# Side-chain requirements of a nanobody against an L,D-transpeptidase

The starting design was a nanobody (VHH) that lay against an L,D-transpeptidase family protein from Hyphomicrobiales, using all three CDR loops and part of its framework. All structures, and each edit's effect on binding, were computed rather than measured.

Target sequence: SVKKAPPKLSSKMMAQMSVKSMRPESPVLVRIFKQESELEVWKIDKTGNYALLKTYPMCRWSGKLGPKMKTGDRQAPEGFYHVSAGMLNPNSQYYVSFNLGYPNRLESALGYTGEALMVHGACSSSGCYAMTDAQVGEIYAIVARALQGGQDRFQVQAYPFRMTARNMVAHRNDPNMPFWKTLKEGYDYFEVTR

Starting nanobody: DVQLVESGGGSVQAGGSLRLSCAASGKTSRIYIMGWFRQAPGKEREGVAAGRRYTGITYYADSVKGRFTVSLDNAENTVYLQMNSLKPEDTALYYCAAELLNFDLGPNYEDEYYWGQGTQVTVSS

A model of the two together, with the target as the first chain:
Amino acid sequence: SVKKAPPKLSSKMMAQMSVKSMRPESPVLVRIFKQESELEVWKIDKTGNYALLKTYPMCRWSGKLGPKMKTGDRQAPEGFYHVSAGMLNPNSQYYVSFNLGYPNRLESALGYTGEALMVHGACSSSGCYAMTDAQVGEIYAIVARALQGGQDRFQVQAYPFRMTARNMVAHRNDPNMPFWKTLKEGYDYFEVTR
Amino acid sequence: DVQLVESGGGSVQAGGSLRLSCAASGKTSRIYIMGWFRQAPGKEREGVAAGRRYTGITYYADSVKGRFTVSLDNAENTVYLQMNSLKPEDTALYYCAAELLNFDLGPNYEDEYYWGQGTQVTVSS
């Protein structure tokens, strides 16, 4: 279908980046927390470390806490994903979107195209992680500029909840804990090294 | 690092079955996918089957769907390939592969994969 030009960074967002010493082209990283219904955008600042640019509330996300268990289960995924320029869609039926790269490199070498697991607009229940058009348009513009600036892929870290000690204790009896302990290793690595 | 050791290869008549296994050792906690590739003489290496750790999601090449089953034993860090209804064209060196969650935050992220040495499967007519 015919669509408007892709979203561009607003003057306001560029000012916010400037205040935080972040160039529009600097590398970006995204974190998602299901329980809290939040999406964070982080960018590298002048110190060379990731700093938080903005936290967005999500309208909806599909399913429940826990990883996607099978193709077609409409479960919002948990894991570490890497998104390249070709995975951005400025013409989504849900305004704009980017694919989380469900088929990883090994799966892609097997020839699977996978199932579309997306962050998208329209606050629709049909997506994996749904946001308002204004939110996703801004996020799209932010990540597109980082990719244009030389970042080959940006990482999306999707978690069941903020992986604090309190939340790990609160969920200690969940059958997903073995998987979540692996995710927490990545969570802690980012919290320490960013 | 991760070391992958395949076993279970051998010779079988067409229509027969074999079960391959691949045990992972070393830094196995980050493995999130294990799978199988094969390379026949004079051909490029091709993907066969893979499974995601903990979730049960599996992937199969079209040429093996319905005949091969991949499964993972997470406690033993082992992936299996049950091969049924074998055909001469399944003759190949079968390699185990594992992909690890890579937490690298660098600007030029690289996927982290490990390969086994391979186990030969020969299917005679």
């Amino acid at each position: 279908s015919v669509k408007k030009a892709p979203p561009k960074l607003s003057s306001k967002m560029m000012a916010q980046m400037s205040v935080k010493s972040m160039r529009p082209e600097s590398p970006v990283l995204v974190r998602i927390f299901k329980q809290e219904s939040e999406l964070e955008v982080w960018k590298i600042d002048k110190t060379g470390n990731y700093a938080l640019l903005k936290t967005y509330p999500m309208c909806r996300w599909s399913g429940k806490l826990g990883p996607k268990m099978k193709t077609g289960d409409r479960q919002a995924p948990e894991g570490f994903y890497h998104v390249s320029a070709g995975m951005l869609n400025p013409n989504s039926q849900y305004y704009v979107s980017f694919n989380l790269g469900y088929p990883n490199r090994l799966e892609s070498a097997l020839g699977y195209t996978g199932e579309a697991l997306m962050v998208h607009g329209a606050c629709s229940s049909s997506g994996c992680y749904a946001m308002t058009d204004a939110q996703v348009g801004e996020i799209y513009a932010i990540v597109a500029r980082a990719l244009q600036g030389g970042q080959d892929r940006f990482q999306v870290q999707a978690y069941p909840f903020r992986m604090t000690a309190r939340n790990m204790v609160a969920h200690r009896n969940d059958p997903n804990m073995p998987f979540w302990k692996t995710l927490k290793e990545g969570y802690d690595y980012f919290e320490v090294t960013r | 690092d991760v070391q992958l050791v395949e076993s279970g290869g051998g010779s079988v008549q067409a229509g027969g079955s074999l079960r391959l296994s691949c045990a992972a050792s070393g830094k196995t906690s980050r493995i999130y996918i294990m799978g199988w590739f094969r390379q026949a003489p004079g051909k490029e290496r091709e993907g066969v089957a893979a499974g995601r750790r903990y979730t049960g999601i599996t992937y199969y090449a079209d040429s093996v769907k319905g005949r091969f089953t991949v499964s993972l034993d997470n406690a033993e860090n082992t992936v299996y390939l049950q091969m049924n209804s074998l055909k001469p064209e399944d003759t190949a060196l079968y390699y185990c592969a594992a992909e690890l969650l890579n937490f690298d935050l660098g600007p030029n992220y690289e996927d982290e994969y490990y390969w086994g040495q391979g186990t030969q499967v020969t299917v005679s007519s």

Residues are numbered sequentially along each chain, not by an antibody scheme. In CDR3, F103 and L105 covered an aromatic patch formed by target F80, Y189 and F190, while binder D111 paired with target R105 and R153. Binder I33 and F37 met target L106. In CDR2, R52 and Y59 engaged target E107, and binder T55 and I57 followed the target loop from P67 to K70.

## 1. Position 105

Changing L to P at position 105 greatly increased predicted affinity. Proline kept leucine's packing against target Y189 and F190 and added a backbone hydrogen bond to target Y50. The backbones of binder N102 and D104 also bonded to target Q155, suggesting that the rigid ring favored a complementary CDR3 shape. This variant became the parent sequence.

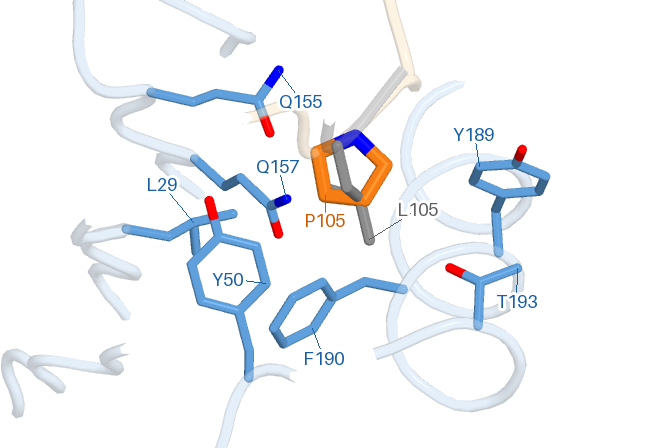
L to P at position 105 near target Y50, Y189 and F190, with the old side chain gray, the new orange and target residues blue. In every panel, a dashed line is a polar contact in that particular model; the text follows the consensus of the predictions, so the two can differ.

## 2. Positions 32 and 99

With Y to L at position 32 and E to Y at position 99, the variant ranked far lower and was discarded. Leucine lost tyrosine's hydrogen bond to target N104, and Y99 lost glutamate's bond to the backbone of target L106. Either polar loss could have contributed.

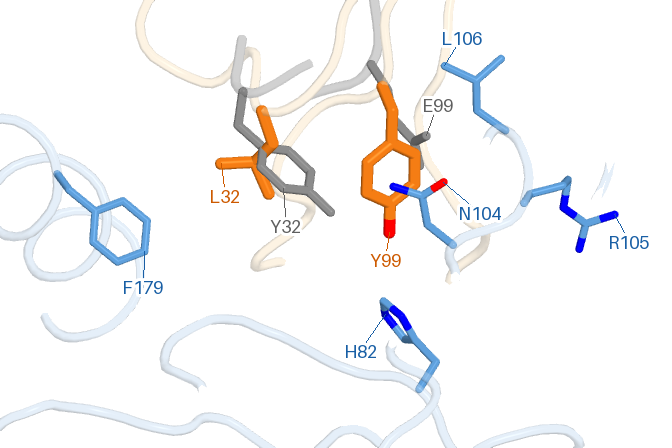
Y to L at position 32 and E to Y at position 99, near target N104 and L106.

## 3. Positions 59 and 101

Combining Y to H at position 59 with L to W at position 101 strengthened the modelled interaction. Where leucine had only grazed target T182, the broad indole reached target G79, F80 and F179, plausibly filling unused space. Histidine kept the hydrogen bond to target E107 but not that to target Y102. Both edits entered the parent sequence, their separate contributions unresolved.

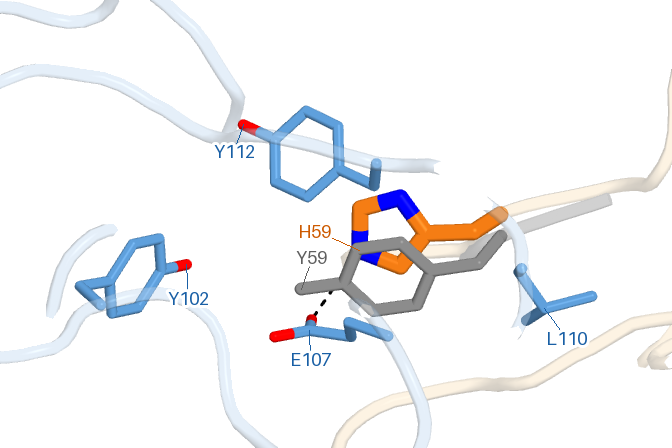
Y to H at position 59, near target Y102, E107 and Y112.

## 4. Positions 29 and 103

The variant carrying S to F at position 29 and F to P at position 103 was expected to be a much weaker binder. F29 could not reproduce serine's hydrogen bond to target E185. P103 retained target Y189 but lost F80, E185 and G186, probably being too small to span the patch. Neither edit was kept.

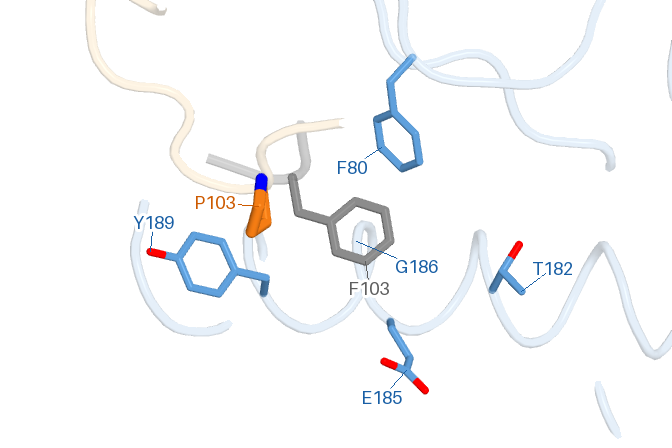
F to P at position 103, near target F80, E185 and Y189.

## 5. Positions 54 and 101

Predicted affinity fell sharply after Y to G at position 54 and W to D at position 101, and both were dropped. The tyrosine had rested on target P178 and F179, the tryptophan on target G79, F80 and F179. The variant could not be placed reliably, so lost aromatic packing is only a possible explanation.

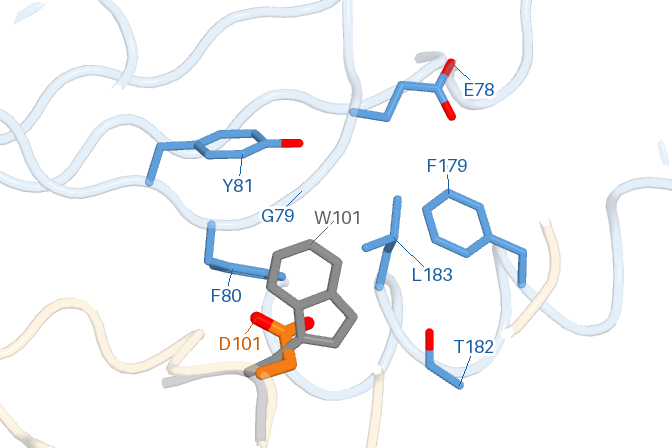
W to D at position 101, overlaid on the parent's pose near target G79, F80 and F179.

## 6. Positions 32 and 105

Together, Y to F at position 32 and P to L at position 105 ranked far below the parent sequence, which was retained. Y32 had contacted target N104, and P105 target Y50, Y189 and F190. No dependable pose emerged. The decline agreed with the earlier preference for proline, although removing the tyrosine hydroxyl may also have mattered.

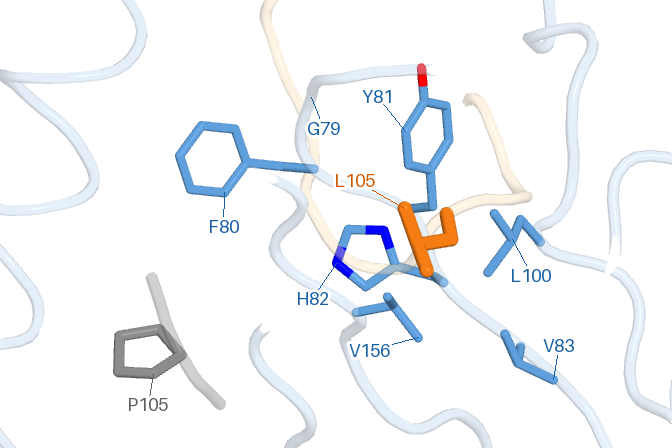
P to L at position 105, overlaid on the parent's pose with target F80, Y81 and H82.

## 7. Positions 54 and 110

The edits Y to I at position 54 and E to K at position 110 were predicted to destabilize the complex greatly and were set aside. Isoleucine reached target F179 but no longer P178. Glutamate had lain at the edge of target R153, whereas lysine found no lasting partner, perhaps because like charges repel.

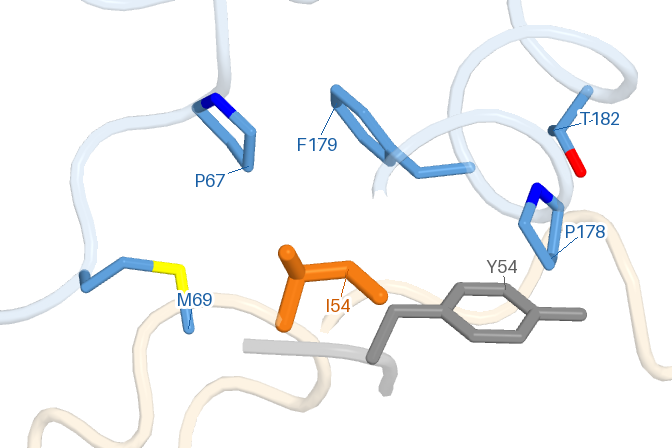
Y to I at position 54, near target P178 and F179.

## 8. Positions 54 and 107

After Y to E at position 54 and P to M at position 107, the modelled interaction became much weaker. E54 lost target P178, and M107 kept target P27 but lost I44. Flexible chains may have fitted these nonpolar surfaces less well than rings. Binder E99 also lost its bonds to the target backbone, and the parent sequence stood.

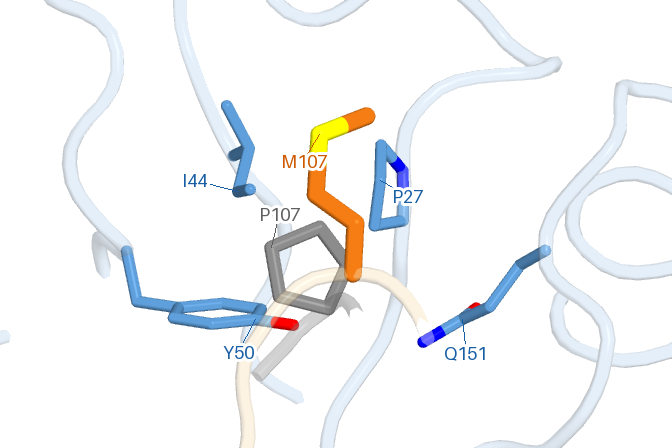
P to M at position 107, near target P27 and I44.

## 9. Position 106

The single edit G to E at position 106 decreased predicted affinity and was rejected. Glycine had brushed target Y50, while glutamate made no persistent contact. Binder D104 lost its bond to target Q155, and binder Y109 its packing on target R153, suggesting that the loop benefited from glycine's small size or backbone freedom.

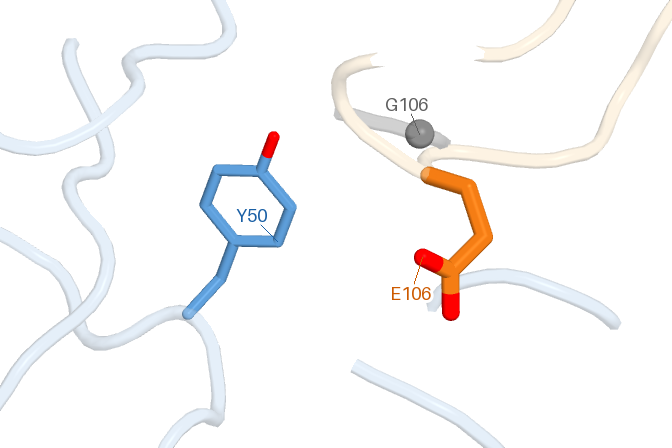
G to E at position 106, near target Y50.

## 10. Positions 55 and 109

Pairing T to E at position 55 with Y to T at position 109 gave a far lower rank, so neither persisted. E55 exchanged target P67 and M69 for K68. Tyrosine had spanned target H82, R153, F154 and Q155, but the shorter threonine only skimmed the first two. A new salt bridge from binder E110 to target R153 evidently did not compensate.

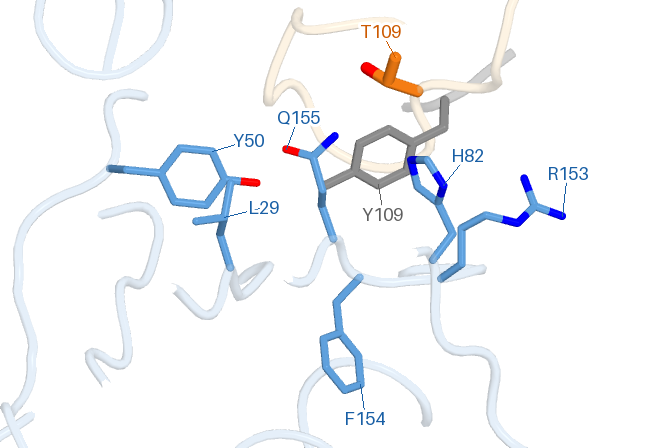
Y to T at position 109, near target H82, R153 and Q155.

## 11. Positions 29 and 111

With S to F at position 29 and D to K at position 111, a much weaker binder was predicted. Position 29 again lost its hydrogen bond to target E185. Lysine gave up the salt bridges to target R105 and R153, as expected of a positive charge facing arginines. Both edits were discarded.

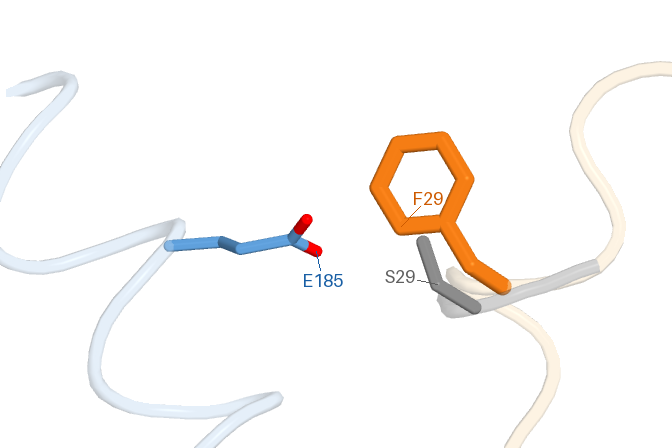
S to F at position 29, near target E185.

## 12. Positions 30 and 32

Introducing R to Y at position 30 and Y to N at position 32 lowered predicted affinity steeply, leaving the parent sequence unchanged. Position 30 stayed marginal to target E185, while asparagine scarcely reached target N104, where tyrosine had packed. Binder E99 lost its bonds to the backbone of target R105 and L106, suggesting that the disturbance spread beyond CDR1.

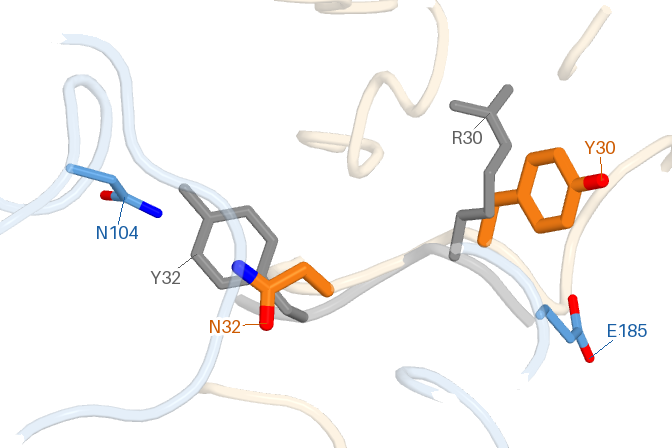
R to Y at position 30 and Y to N at position 32, near target E185 and N104.

## 13. Positions 32 and 54

The variant with Y to N at position 32 and Y to D at position 54 ranked far lower and was not retained. N32 lost target N104. D54 left target P178 and F179 for glancing contacts elsewhere, consistent with a carboxylate being ill suited to that nonpolar surface.

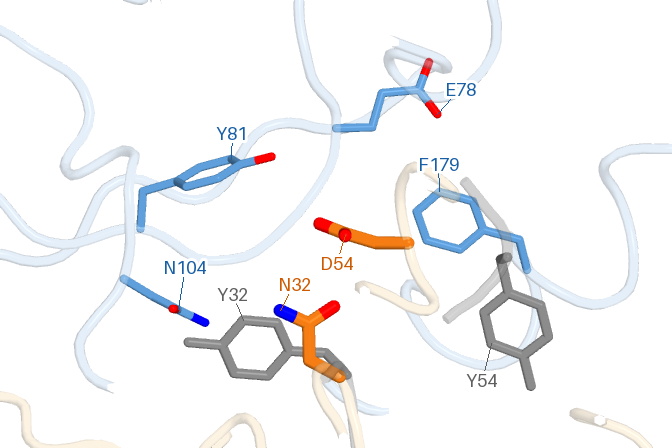
Y to N at position 32 and Y to D at position 54, with the parent overlaid on the new pose near target E78, Y81, N104 and F179.

## 14. Positions 57 and 59

Changing I to T at position 57 and H to Y at position 59 weakened the modelled interaction. Threonine traded packing along target K68, M69 and K70 for a hydrogen bond to the M69 backbone. Tyrosine kept target Y112 but lost E107, although it had bonded there in the starting design, so its fit probably depended on its neighbors. Neither edit was adopted.

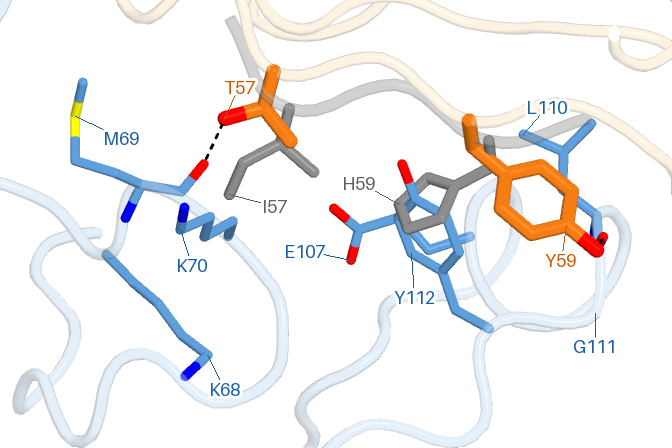
I to T at position 57 and H to Y at position 59, near target M69, E107 and Y112.

## 15. Positions 52 and 106

For R to S at position 52 with G to L at position 106, the prediction was a strongly destabilized complex, and the variant was dropped. Serine lost arginine's salt bridge to target E107 and its packing on target Y102. Leucine, like glutamate before it, found no stable contact where glycine had skirted target Y50.

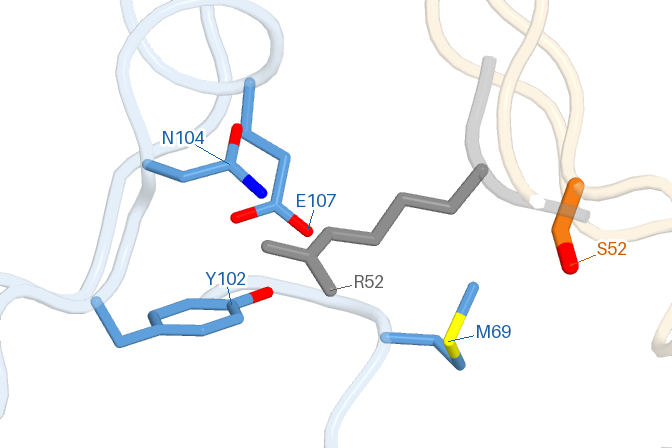
R to S at position 52, near target Y102 and E107.

## 16. Positions 33 and 56

With I to V at position 33 and G to S at position 56, predicted affinity increased, and both edits were kept. Valine retained target L106 but released N104 and E107. Glycine had made no lasting contact, whereas binder S56 and I57 now formed main-chain hydrogen bonds with the backbone of target M69. This pairing may have outweighed the lost packing, though neither edit was tested alone.

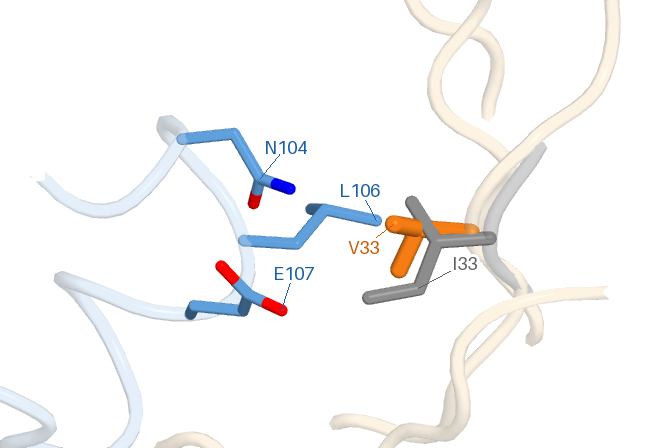
I to V at position 33, near target N104, L106 and E107.

## The resulting design and the target's preferences

The best design carried V33, S56, H59, W101 and P105. It ranked far above the start, and its interface was predicted with confidence.

Final nanobody: DVQLVESGGGSVQAGGSLRLSCAASGKTSRIYVMGWFRQAPGKEREGVAAGRRYTSITHYADSVKGRFTVSLDNAENTVYLQMNSLKPEDTALYYCAAELWNFDPGPNYEDEYYWGQGTQVTVSS

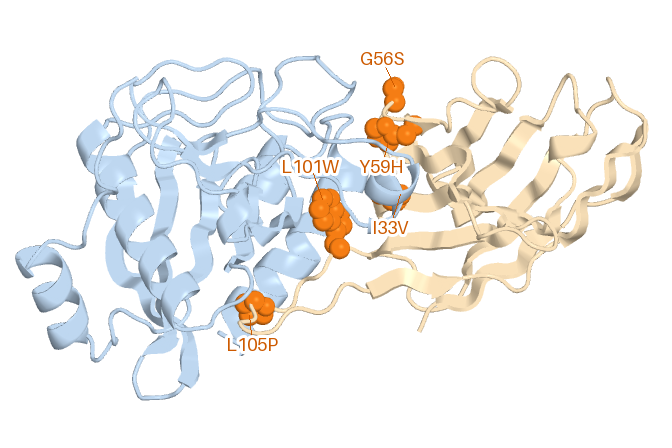
The final complex, with the target pale blue, the binder pale orange and side chains that differ from the start as orange spheres.

The predictions favored a CDR3 rich in rings: W101 and F103 around target F80, P105 against target Y50, Y189 and F190, and Y109 along target H82 and R153. Elsewhere they favored tyrosines at binder positions 32 and 54, facing target N104 and the P178–F179 surface, and a CDR2 backbone paired with target M69. The preferred polar groups complemented their partners, with binder R52 and H59 at target E107, binder D111 at target R153, binder S29 at target E185, and binder E99 at the backbone of target R105 and L106.

Variants that shrank the aromatic side chains, replaced them with acids or broke the salt bridges ranked lower, although these lessons rest on paired edits. Single edits supported two preferences directly: the predictions favored proline over leucine at position 105, and glycine over glutamate at position 106.